A binder at this site on a bacterial CBS domain-containing protein has to satisfy mixed chemistry. Acidic loops lie beside exposed aromatic and aliphatic side chains and stretches of open backbone, so nonpolar surface must be covered without stranding polar groups. The structures and outcomes described here all come from computation, not from experiment.

Target sequence: MADPYRKESIMLTVSQLLTNKRTWNEGDFGSNRIERLHTISQACTTLDAARLMNEHRVGSLIVTDGFDDMCGIITERDILTRVIAEERSPIETPVSRVMTREVISCSSTTKLSAVRSMMKDKRIRHIPVIDDGSIVGIISIGDLNAANNADLSIEVKSMREYITQG

Starting nanobody sequence: QVQLVESGGGLVQAGGSLRLSCAASGFTVSTYNMHWYRQAPGKEREWVAAIRSKNGETHYADSVKGRFTISRDNAKNTVYLQMNSLKPEDTAVYYCNVRLIDGGGIFTQYWGQGTQVTVSA

Predicted structure:
């Protein structure tokens, strides 16, 4: 019989978080959130990138090549510093020329504790999840916080059951 | 350390064929999606073909569909690009590419030095 003080796993992986996030969106009452990756082809213009960021109210886009493999990320700061400040034409400057190619990322097997440390150490709020060069998701600080809250709720419930039985 | 070494380029007449090779070390080619790119003089580097690690599915740019074939030999840890019915517009330096997360958690693209393909009319 399971120990009522047994803690649900704290050492969750990114894979488990993404599975839980999908279940949460599909089974949560009053919520139909669908995870959306905001992407743009590296061949699109930086004007296209700015318009997509504005339309979706996001500060960054995952840049993809010919069949949706991530090849970089482009941010509002990249556009400001590498297009506007450099007096390049947004209509004529492709995303590939100004995107960030070295992107802090994790895999589906990465531990959530490691992801949390990466976000803290690099002061970033979103980390792409990449398996074998293919995008499989994105993790936000909000996702990590939501997963942590779920674990704490399980612990409180387990302790209540132990106290009332004994 | 990750290394990619392309070979097999050269001068060929229009309508001819070449087979490019990309010998990989520091990782297993079957574990990662592998790509070929090319860059013509004065042009941006453009994607040509890819082979997925999962299932071995292949994908091609429209400009090369039906003429180029990407493949891999896992025993030799090598990726190939068979180029048939070559046209002068295929003239470029061809690069092999892999993307993986390094030990520091940074998504990094690795490129070979490239191999020149020149197609004369």
């Amino acid at each position: 019989m399971a120990d009522p003080y047994r803690k649900e796993s704290i050492m969750l992986t990114v894979s488990q978080l993404l599975t839980n996030k999908r279940t949460w969106n599909e089974g949560d009452f009053g919520s139909n959130r669908i995870e959306r990756l905001h992407t743009i082809s590296q061949a699109c213009t930086t004007l296209d990138a700015a318009r997509l960021m504005n339309e979706h109210r996001v500060g960054s886009l995952i840049v993809t090549d010919g069949f949706d493999d991530m090849c970089g990320i482009i941010t509002e700061r990249d556009i400001l510093t590498r297009v506007i400040a450099e007096e390049r034409s947004p209509i004529e400057t492709p995303v590939s020329r100004v995107m960030t190619r070295e992107v802090i990322s994790c895999s589906s097997t990465t531990k959530l504790s490691a992801v949390r440390s990466m976000m803290k150490d690099k002061r970033i709020r979103h980390i792409p999840v990449i398996d074998d060069g293919s995008i499989v998701g994105i993790i936000s600080i909000g996702d990590l916080n939501a997963a942590n809250n779920a674990d704490l709720s399980i612990e409180v419930k387990s302790m209540r059951e132990y106290i009332t039985q004994g | 350390q990750v290394q990619l070494v392309e070979s097999g380029g050269g001068l060929v007449q229009a309508g001819g064929s070449l087979r490019l090779s990309c010998a990989a070390s520091g990782f297993t080619v079957s574990t990662y999606n592998m790509h070929w790119y090319r860059q013509a003089p004065g042009k941006e580097r453009e994607w040509v073909a890819a082979i997925r690690s999962k299932n071995g599915e292949t994908h091609y740019a429209d400009s090369v569909k039906g003429r180029f074939t990407i493949s891999r030999d896992n025993a030799k840890n090598t990726v190939y690009l068979q180029m048939n019915s070559l046209k002068p517009e295929d003239t470029a330096v061809y690069y092999c590419n892999v993307r993986l997360i390094d030990g520091g958690g940074i998504f990094t693209q690795y490129w070979g030095q490239g191999t020149q393909v020149t197609v004369s009319a």

Numbering runs sequentially along each chain rather than by an antibody scheme. In the starting model, the binder's His35, Trp47, Ala50, Arg52 and His59 gather around target Phe67, while CDR3 lies along the target segment from Glu102 to Cys106. Each mutant is built on the running best and compared with it. Every swap is in the binder.

## Mutant 1: R52M

R52M alters a CDR2 arginine that rests against target Phe67 and hydrogen-bonds to target Ser134. The swap is predicted to destabilize the complex severely, and is dropped. The mutant cannot be placed on the target with confidence. Methionine is long and flexible but uncharged, which suggests that arginine's positive, polar tip matters beside this acidic loop.

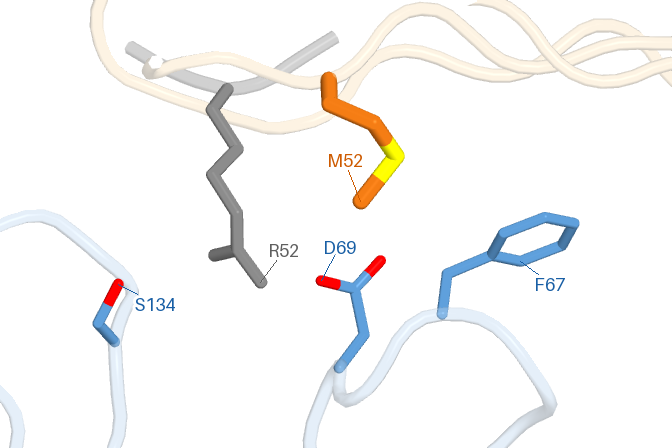
R52M is shown with target Phe67, Asp69 and Ser134; in close-ups the old side chain is gray, the new one orange and target residues blue. Only one of the repeated predictions is pictured each time, with dashes for its possible hydrogen bonds; a bond that most other predictions lack is treated as absent in the text.

## Mutant 2: R52F/S53K/F107K

R52F/S53K/F107K changes Arg52 again, along with Ser53, which grazes target Asp132, and Phe107 in CDR3. Phe107 nestles against target Met70, Cys71, Val103 and Ile130, and its backbone hydrogen-bonds to that of Val103. With these swaps, the binder is expected to bind far less tightly. No reliable binding mode emerges. Lysine would bring charge into a nonpolar patch, but the loss cannot be assigned to any one swap.

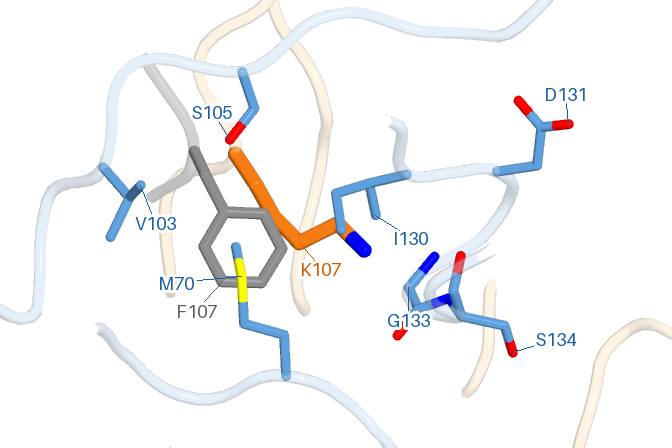
F107K, with the mutant laid onto the earlier design's pose, is shown near target Met70, Val103, Ser105 and Ile130.

## Mutant 3: F107Y

F107Y adds a hydroxyl to the ring that sits among target Met70, Cys71, Val103 and Ile130. Incorporating it is predicted to leave affinity about the same, so Phe107 stays. Tyr107 keeps the backbone bond and most of the packing, and gains a hydrogen bond to the backbone of Met70. It loses touch with Cys71, and binder Ile106 leaves target Ile104. The gain and the losses may roughly cancel.

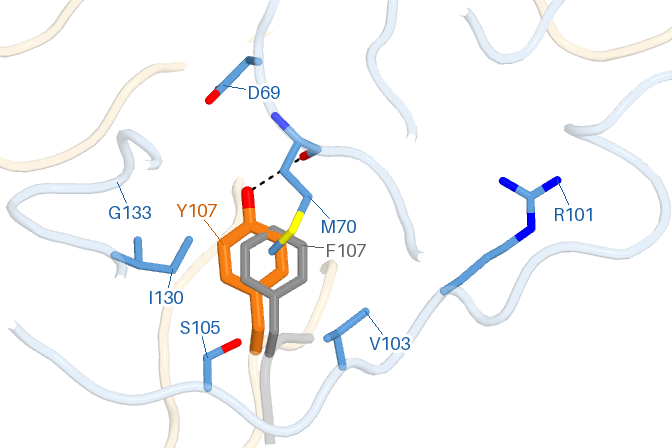
F107Y is shown with target residues including Met70, Val103 and Ile130.

## Mutant 4: F107L

F107L puts a branched aliphatic side chain in the same patch, around target Met70 and Ile130. The modelled complex is strongly destabilized, and the swap is discarded. The binder's position becomes uncertain. Since tyrosine is tolerated and leucine is not, the patch probably needs the reach and flat face of a ring as well as hydrophobicity.

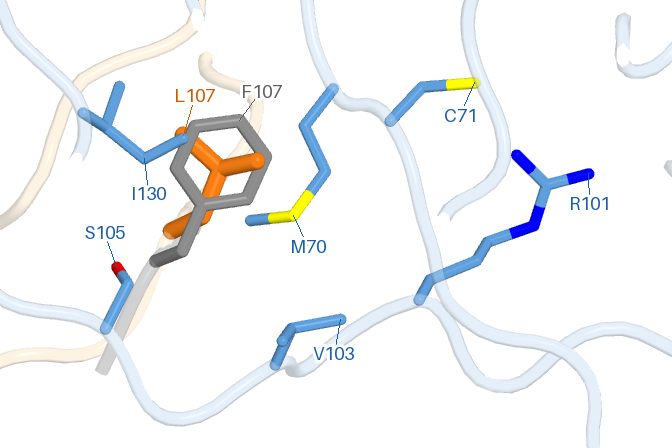
F107L is shown with target residues including Met70, Cys71, Val103 and Ile130.

## Mutant 5: Y32V/F107L/Q109E

Y32V/F107L/Q109E combines that leucine with swaps at Tyr32 in CDR1, which only brushes target Asp132, and Gln109 in CDR3, which touches target Cys71 and hydrogen-bonds to its backbone. The binder is expected to bind much less tightly, and no dependable pose is found. F107L alone causes a large loss, so this mutant says little about the other two swaps. None is kept.

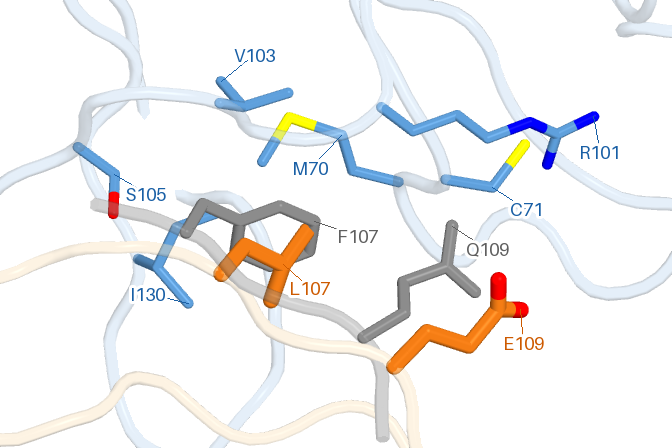
F107L and Q109E are shown with target residues including Met70, Cys71, Val103 and Ile130.

## Mutant 6: F107R

F107R replaces the ring lying against target Met70, Cys71, Val103 and Ile130 with a long cationic side chain. Incorporating it reduces predicted affinity, and Phe107 is retained. The model gives no trustworthy placement. Arginine's flat tip may partly imitate a ring, which could explain why the loss is smaller than with leucine, but its charge probably suits the patch poorly.

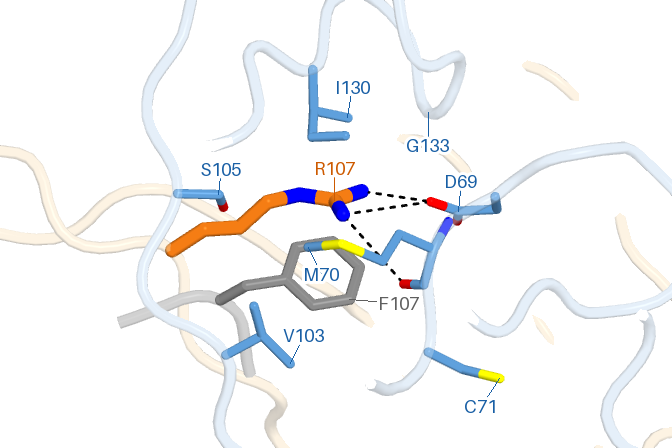
F107R is shown with target residues including Asp69, Met70, Val103 and Ile130.

## Mutant 7: R52Y

R52Y offers a ring and a hydroxyl where arginine meets target Phe67 and Ser134. The swap is computed to destabilize the complex, though less than R52M does, and is set aside. The pose is again unresolved. Tyrosine could in principle both stack and hydrogen-bond, so arginine's advantage may lie in its charge or its reach.

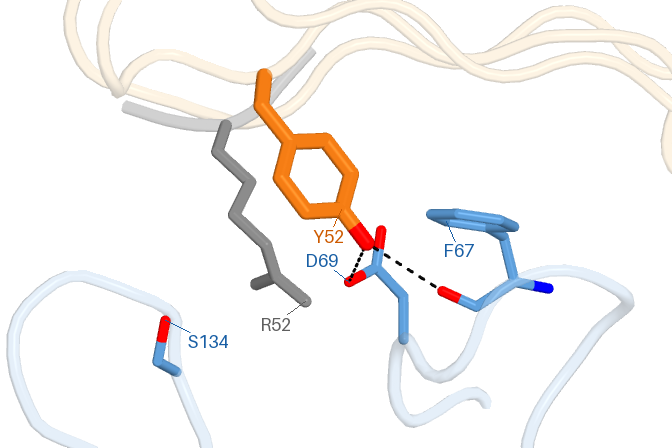
R52Y is shown with target Phe67, Asp69 and Ser134.

## Mutant 8: Y32S

Y32S shortens the CDR1 residue that makes glancing contact with target Asp132. With serine, the binder is expected to bind less tightly, so the starting design remains the running best. The mutant has no well-defined pose. So faint an original contact does not explain the loss; serine may simply be too short to support the loop or reach the target.

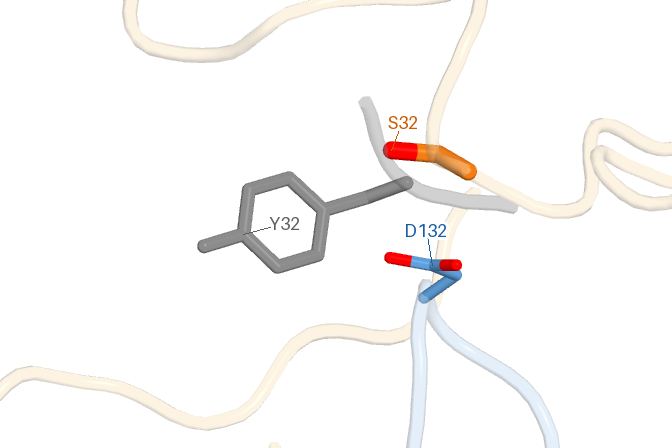
Y32S is shown with target Asp132.

## Mutant 9: Y32Q

Y32Q places a flexible amide at the same position, on the fringe of target Asp132. Incorporating it is predicted to boost affinity, and the mutant becomes the running best. Gln32 hydrogen-bonds to the backbone of target Gly133, while binder Gln109 loses its packing against target Cys71. Glutamine plausibly has the length that serine lacks and the flexibility that tyrosine lacks to reach this backbone.

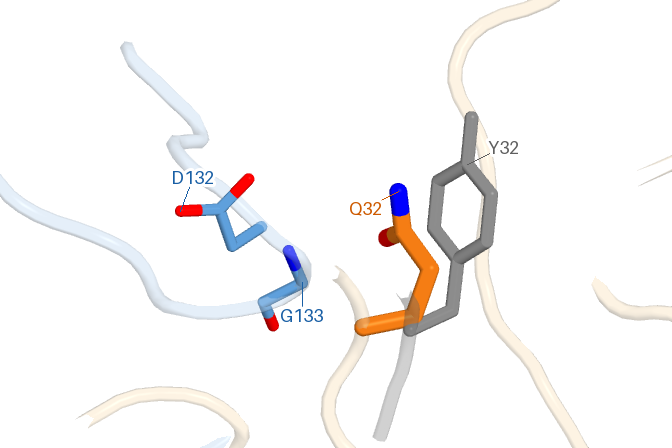
Y32Q is shown with target Asp132 and Gly133.

## Mutant 10: T108R

T108R changes a CDR3 threonine that has no lasting contact with the target. The swap stabilizes the modelled complex and joins Y32Q in the running best. Arg108 forms a salt bridge with target Glu102, although binder Arg99 slips away from target Cys71. The gain probably comes from a long positive side chain reaching a carboxylate that threonine does not.

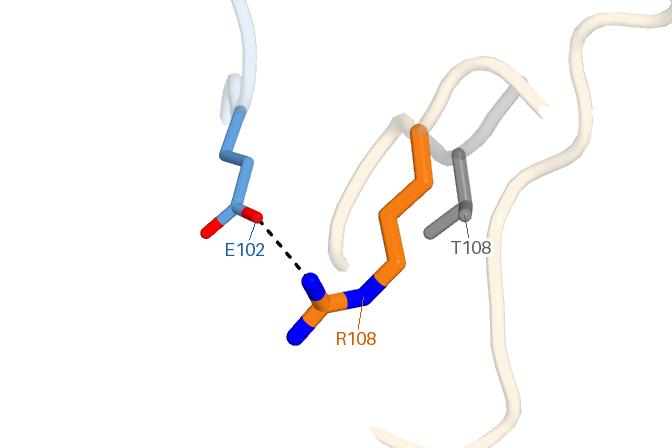
T108R is shown with target Glu102.

## Mutant 11: G103P

G103P stiffens CDR3 at a glycine that does not steadily engage the target. The binder is expected to bind about as tightly, and the swap is not adopted. Pro103 also stays clear of the target, and a backbone hydrogen bond between binder Asn33 and target Asp132 disappears. The loop seems to accept proline without profiting from it.

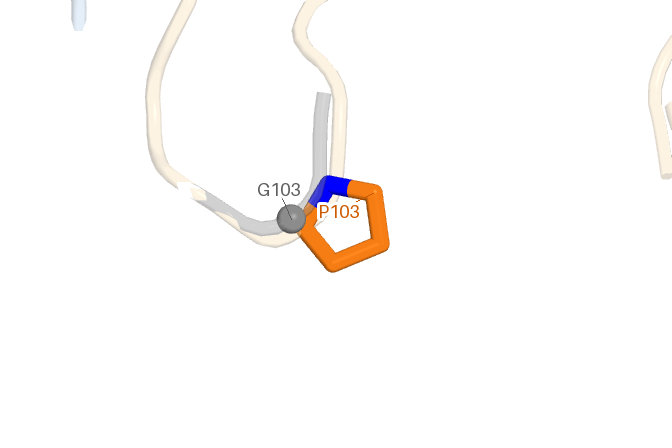
G103P is shown with no target residue close enough to be drawn.

## Mutant 12: R99I

R99I replaces the CDR3 arginine that forms a salt bridge with target Asp65. Incorporating it sharply reduces predicted affinity, and the running best is unchanged. No credible pose remains. The swap both removes a charge and installs a rigid, β-branched nonpolar group near target Asp65 and Asp69. That group may fit badly here, and the lost salt bridge need not be the cause.

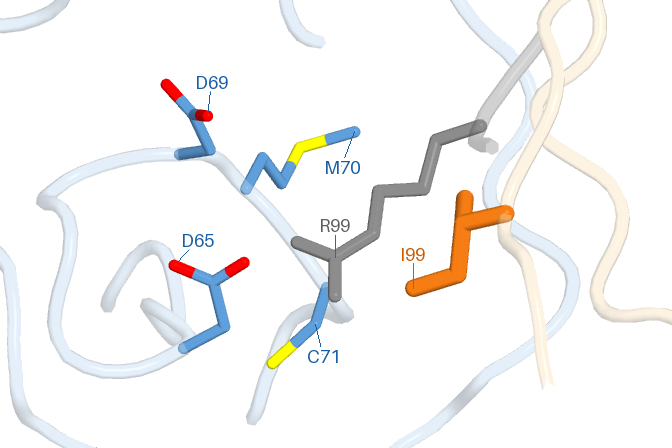
R99I is shown with target Asp65, Asp69, Met70 and Cys71.

## Mutant 13: N55D/I101L/I106L

N55D/I101L/I106L alters Asn55 in CDR2, which has no persistent target contact, and two CDR3 isoleucines. Ile101 lies against target Ser105 and Cys106, and Ile106 against target Glu102 and Ile104. Together the swaps are predicted to stabilize the complex, and all three are carried forward.

Leu101 extends its contact to target Ser107, Leu106 keeps the same partners, and Asp55 remains unengaged. Elsewhere, binder Glu44 gains a salt bridge with target Arg97, and binder Arg99 returns to target Cys71. Binder Asn33 loses its backbone bond to target Asp132, and binder Arg52 loses its polar links to target Asp69 and Ser134, so those links appear dispensable here. A better fit of CDR3 is plausible, but no swap can be credited alone.

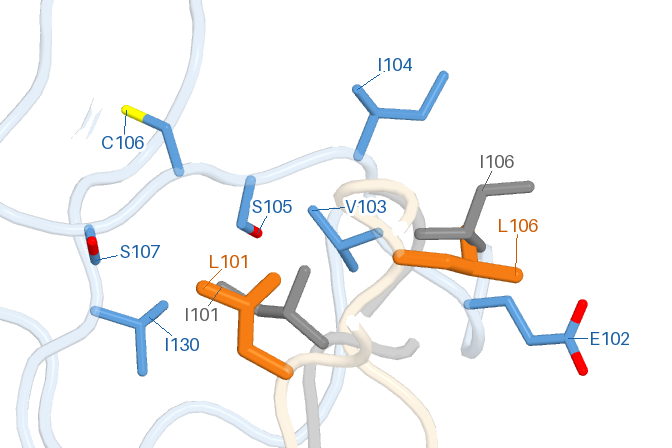
I101L and I106L are shown with target Glu102 through Ser107 and Ile130.

## Mutant 14: T28S

T28S trims a methyl group from a CDR1 residue with no sustained target contact. The binder is expected to bind about as tightly, so Thr28 stays. Ser28 does not engage the target either, which probably explains the indifference.

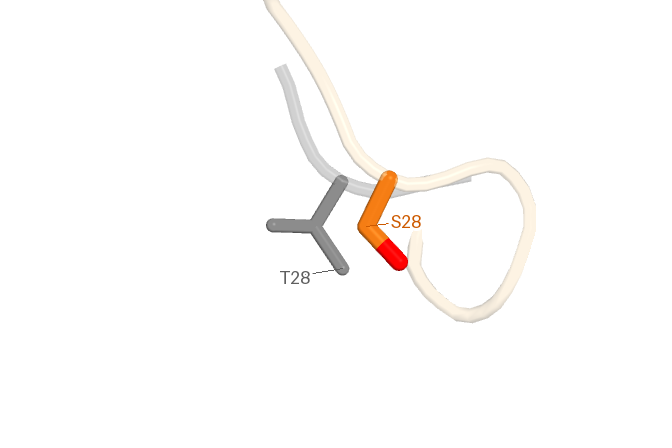
T28S is shown with no target residue near enough to be drawn.

## Mutant 15: R99G

R99G removes a side chain that now forms a salt bridge with target Asp65, hydrogen-bonds to the backbone of target Met70 and touches target Cys71. Incorporating it boosts predicted affinity, and the mutant becomes the running best. Gly99 merely skims target Gly133. Binder Glu44 gains contact with target Pro94, and binder Gln109 trades its hydrogen bond to target Cys71 for packing against it.

These contacts do not readily explain the gain. Glycine may free room or flexibility for CDR3 to settle. The loss with R99I, although on an earlier background, then looks more like a problem of isoleucine's shape than of missing charge.

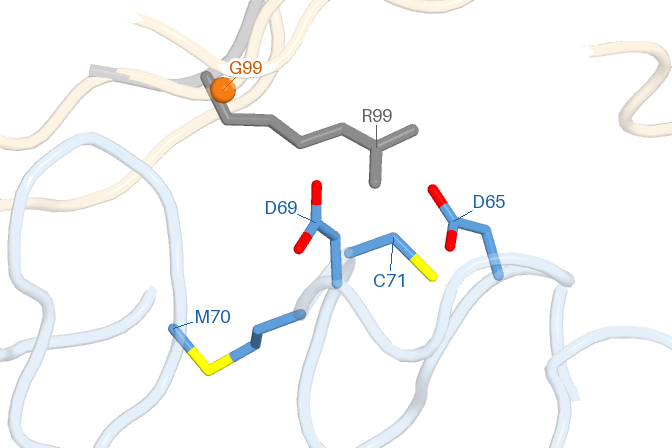
R99G is shown with target Asp65, Asp69, Met70 and Cys71.

## Mutant 16: N33Y

N33Y enlarges a CDR1 asparagine that touches target Phe67 and Asp69 and hydrogen-bonds to Asp69 and Ser134. The swap is predicted to destabilize the complex greatly, and is not kept. Tyr33 lies against target Gly133 and Ser134, without asparagine's hydrogen bonds. Binder Gln32 loses its bond to Gly133, and binder His35 parts from target Asp65 and Phe67. New contacts from binder Tyr37 to target Asp65 and Asp69, and from Phe107 to target Val103, do not compensate. The ring probably disrupts a compact polar network.

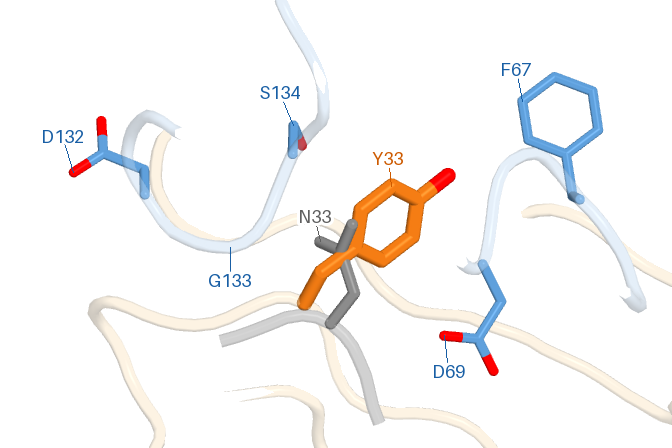
N33Y is shown with target Phe67, Asp69, Asp132, Gly133 and Ser134.

## The final design

The overall best is mutant 15, which carries Y32Q/N55D/R99G/I101L/I106L/T108R. It is predicted to bind far better than the start, and its interface is modelled with confidence.

Final sequence: QVQLVESGGGLVQAGGSLRLSCAASGFTVSTQNMHWYRQAPGKEREWVAAIRSKDGETHYADSVKGRFTISRDNAKNTVYLQMNSLKPEDTAVYYCNVGLLDGGGLFRQYWGQGTQVTVSA

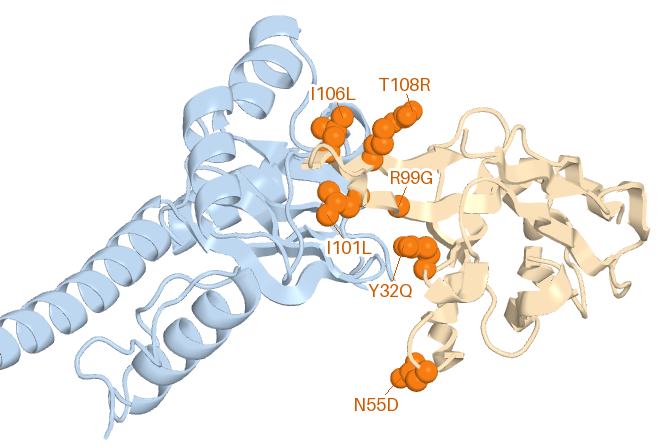
The final complex is shown with the target pale blue, the binder pale orange and the side chains that differ from the start as orange spheres.

## What this target wants

The predictions favor an aromatic ring at binder position 107, phenylalanine or tyrosine, against target Met70 and Ile130. Backbone hydrogen bonds from binder positions 105 and 107 to target Ser105 and Val103 hold CDR3 alongside. Leucines at 101 and 106 suit this stretch, though they are tested only together and with N55D. Target Phe67 is enclosed by binder Asn33, His35, Trp47, Ala50, Arg52 and His59. Of these, only positions 33 and 52 are varied, and they favor the compact amide and the arginine, respectively.

At the margins, the models favor glutamine at binder position 32 to reach the backbone of target Gly133, and arginine at 108 to pair with target Glu102. Position 99 does best with glycine, even at the cost of a salt bridge. They disfavor leucine or arginine at 107, methionine or tyrosine at 52, tyrosine at 33, serine at 32 and isoleucine at 99. The swaps tried at 28 and 103, away from the target, make little predicted difference.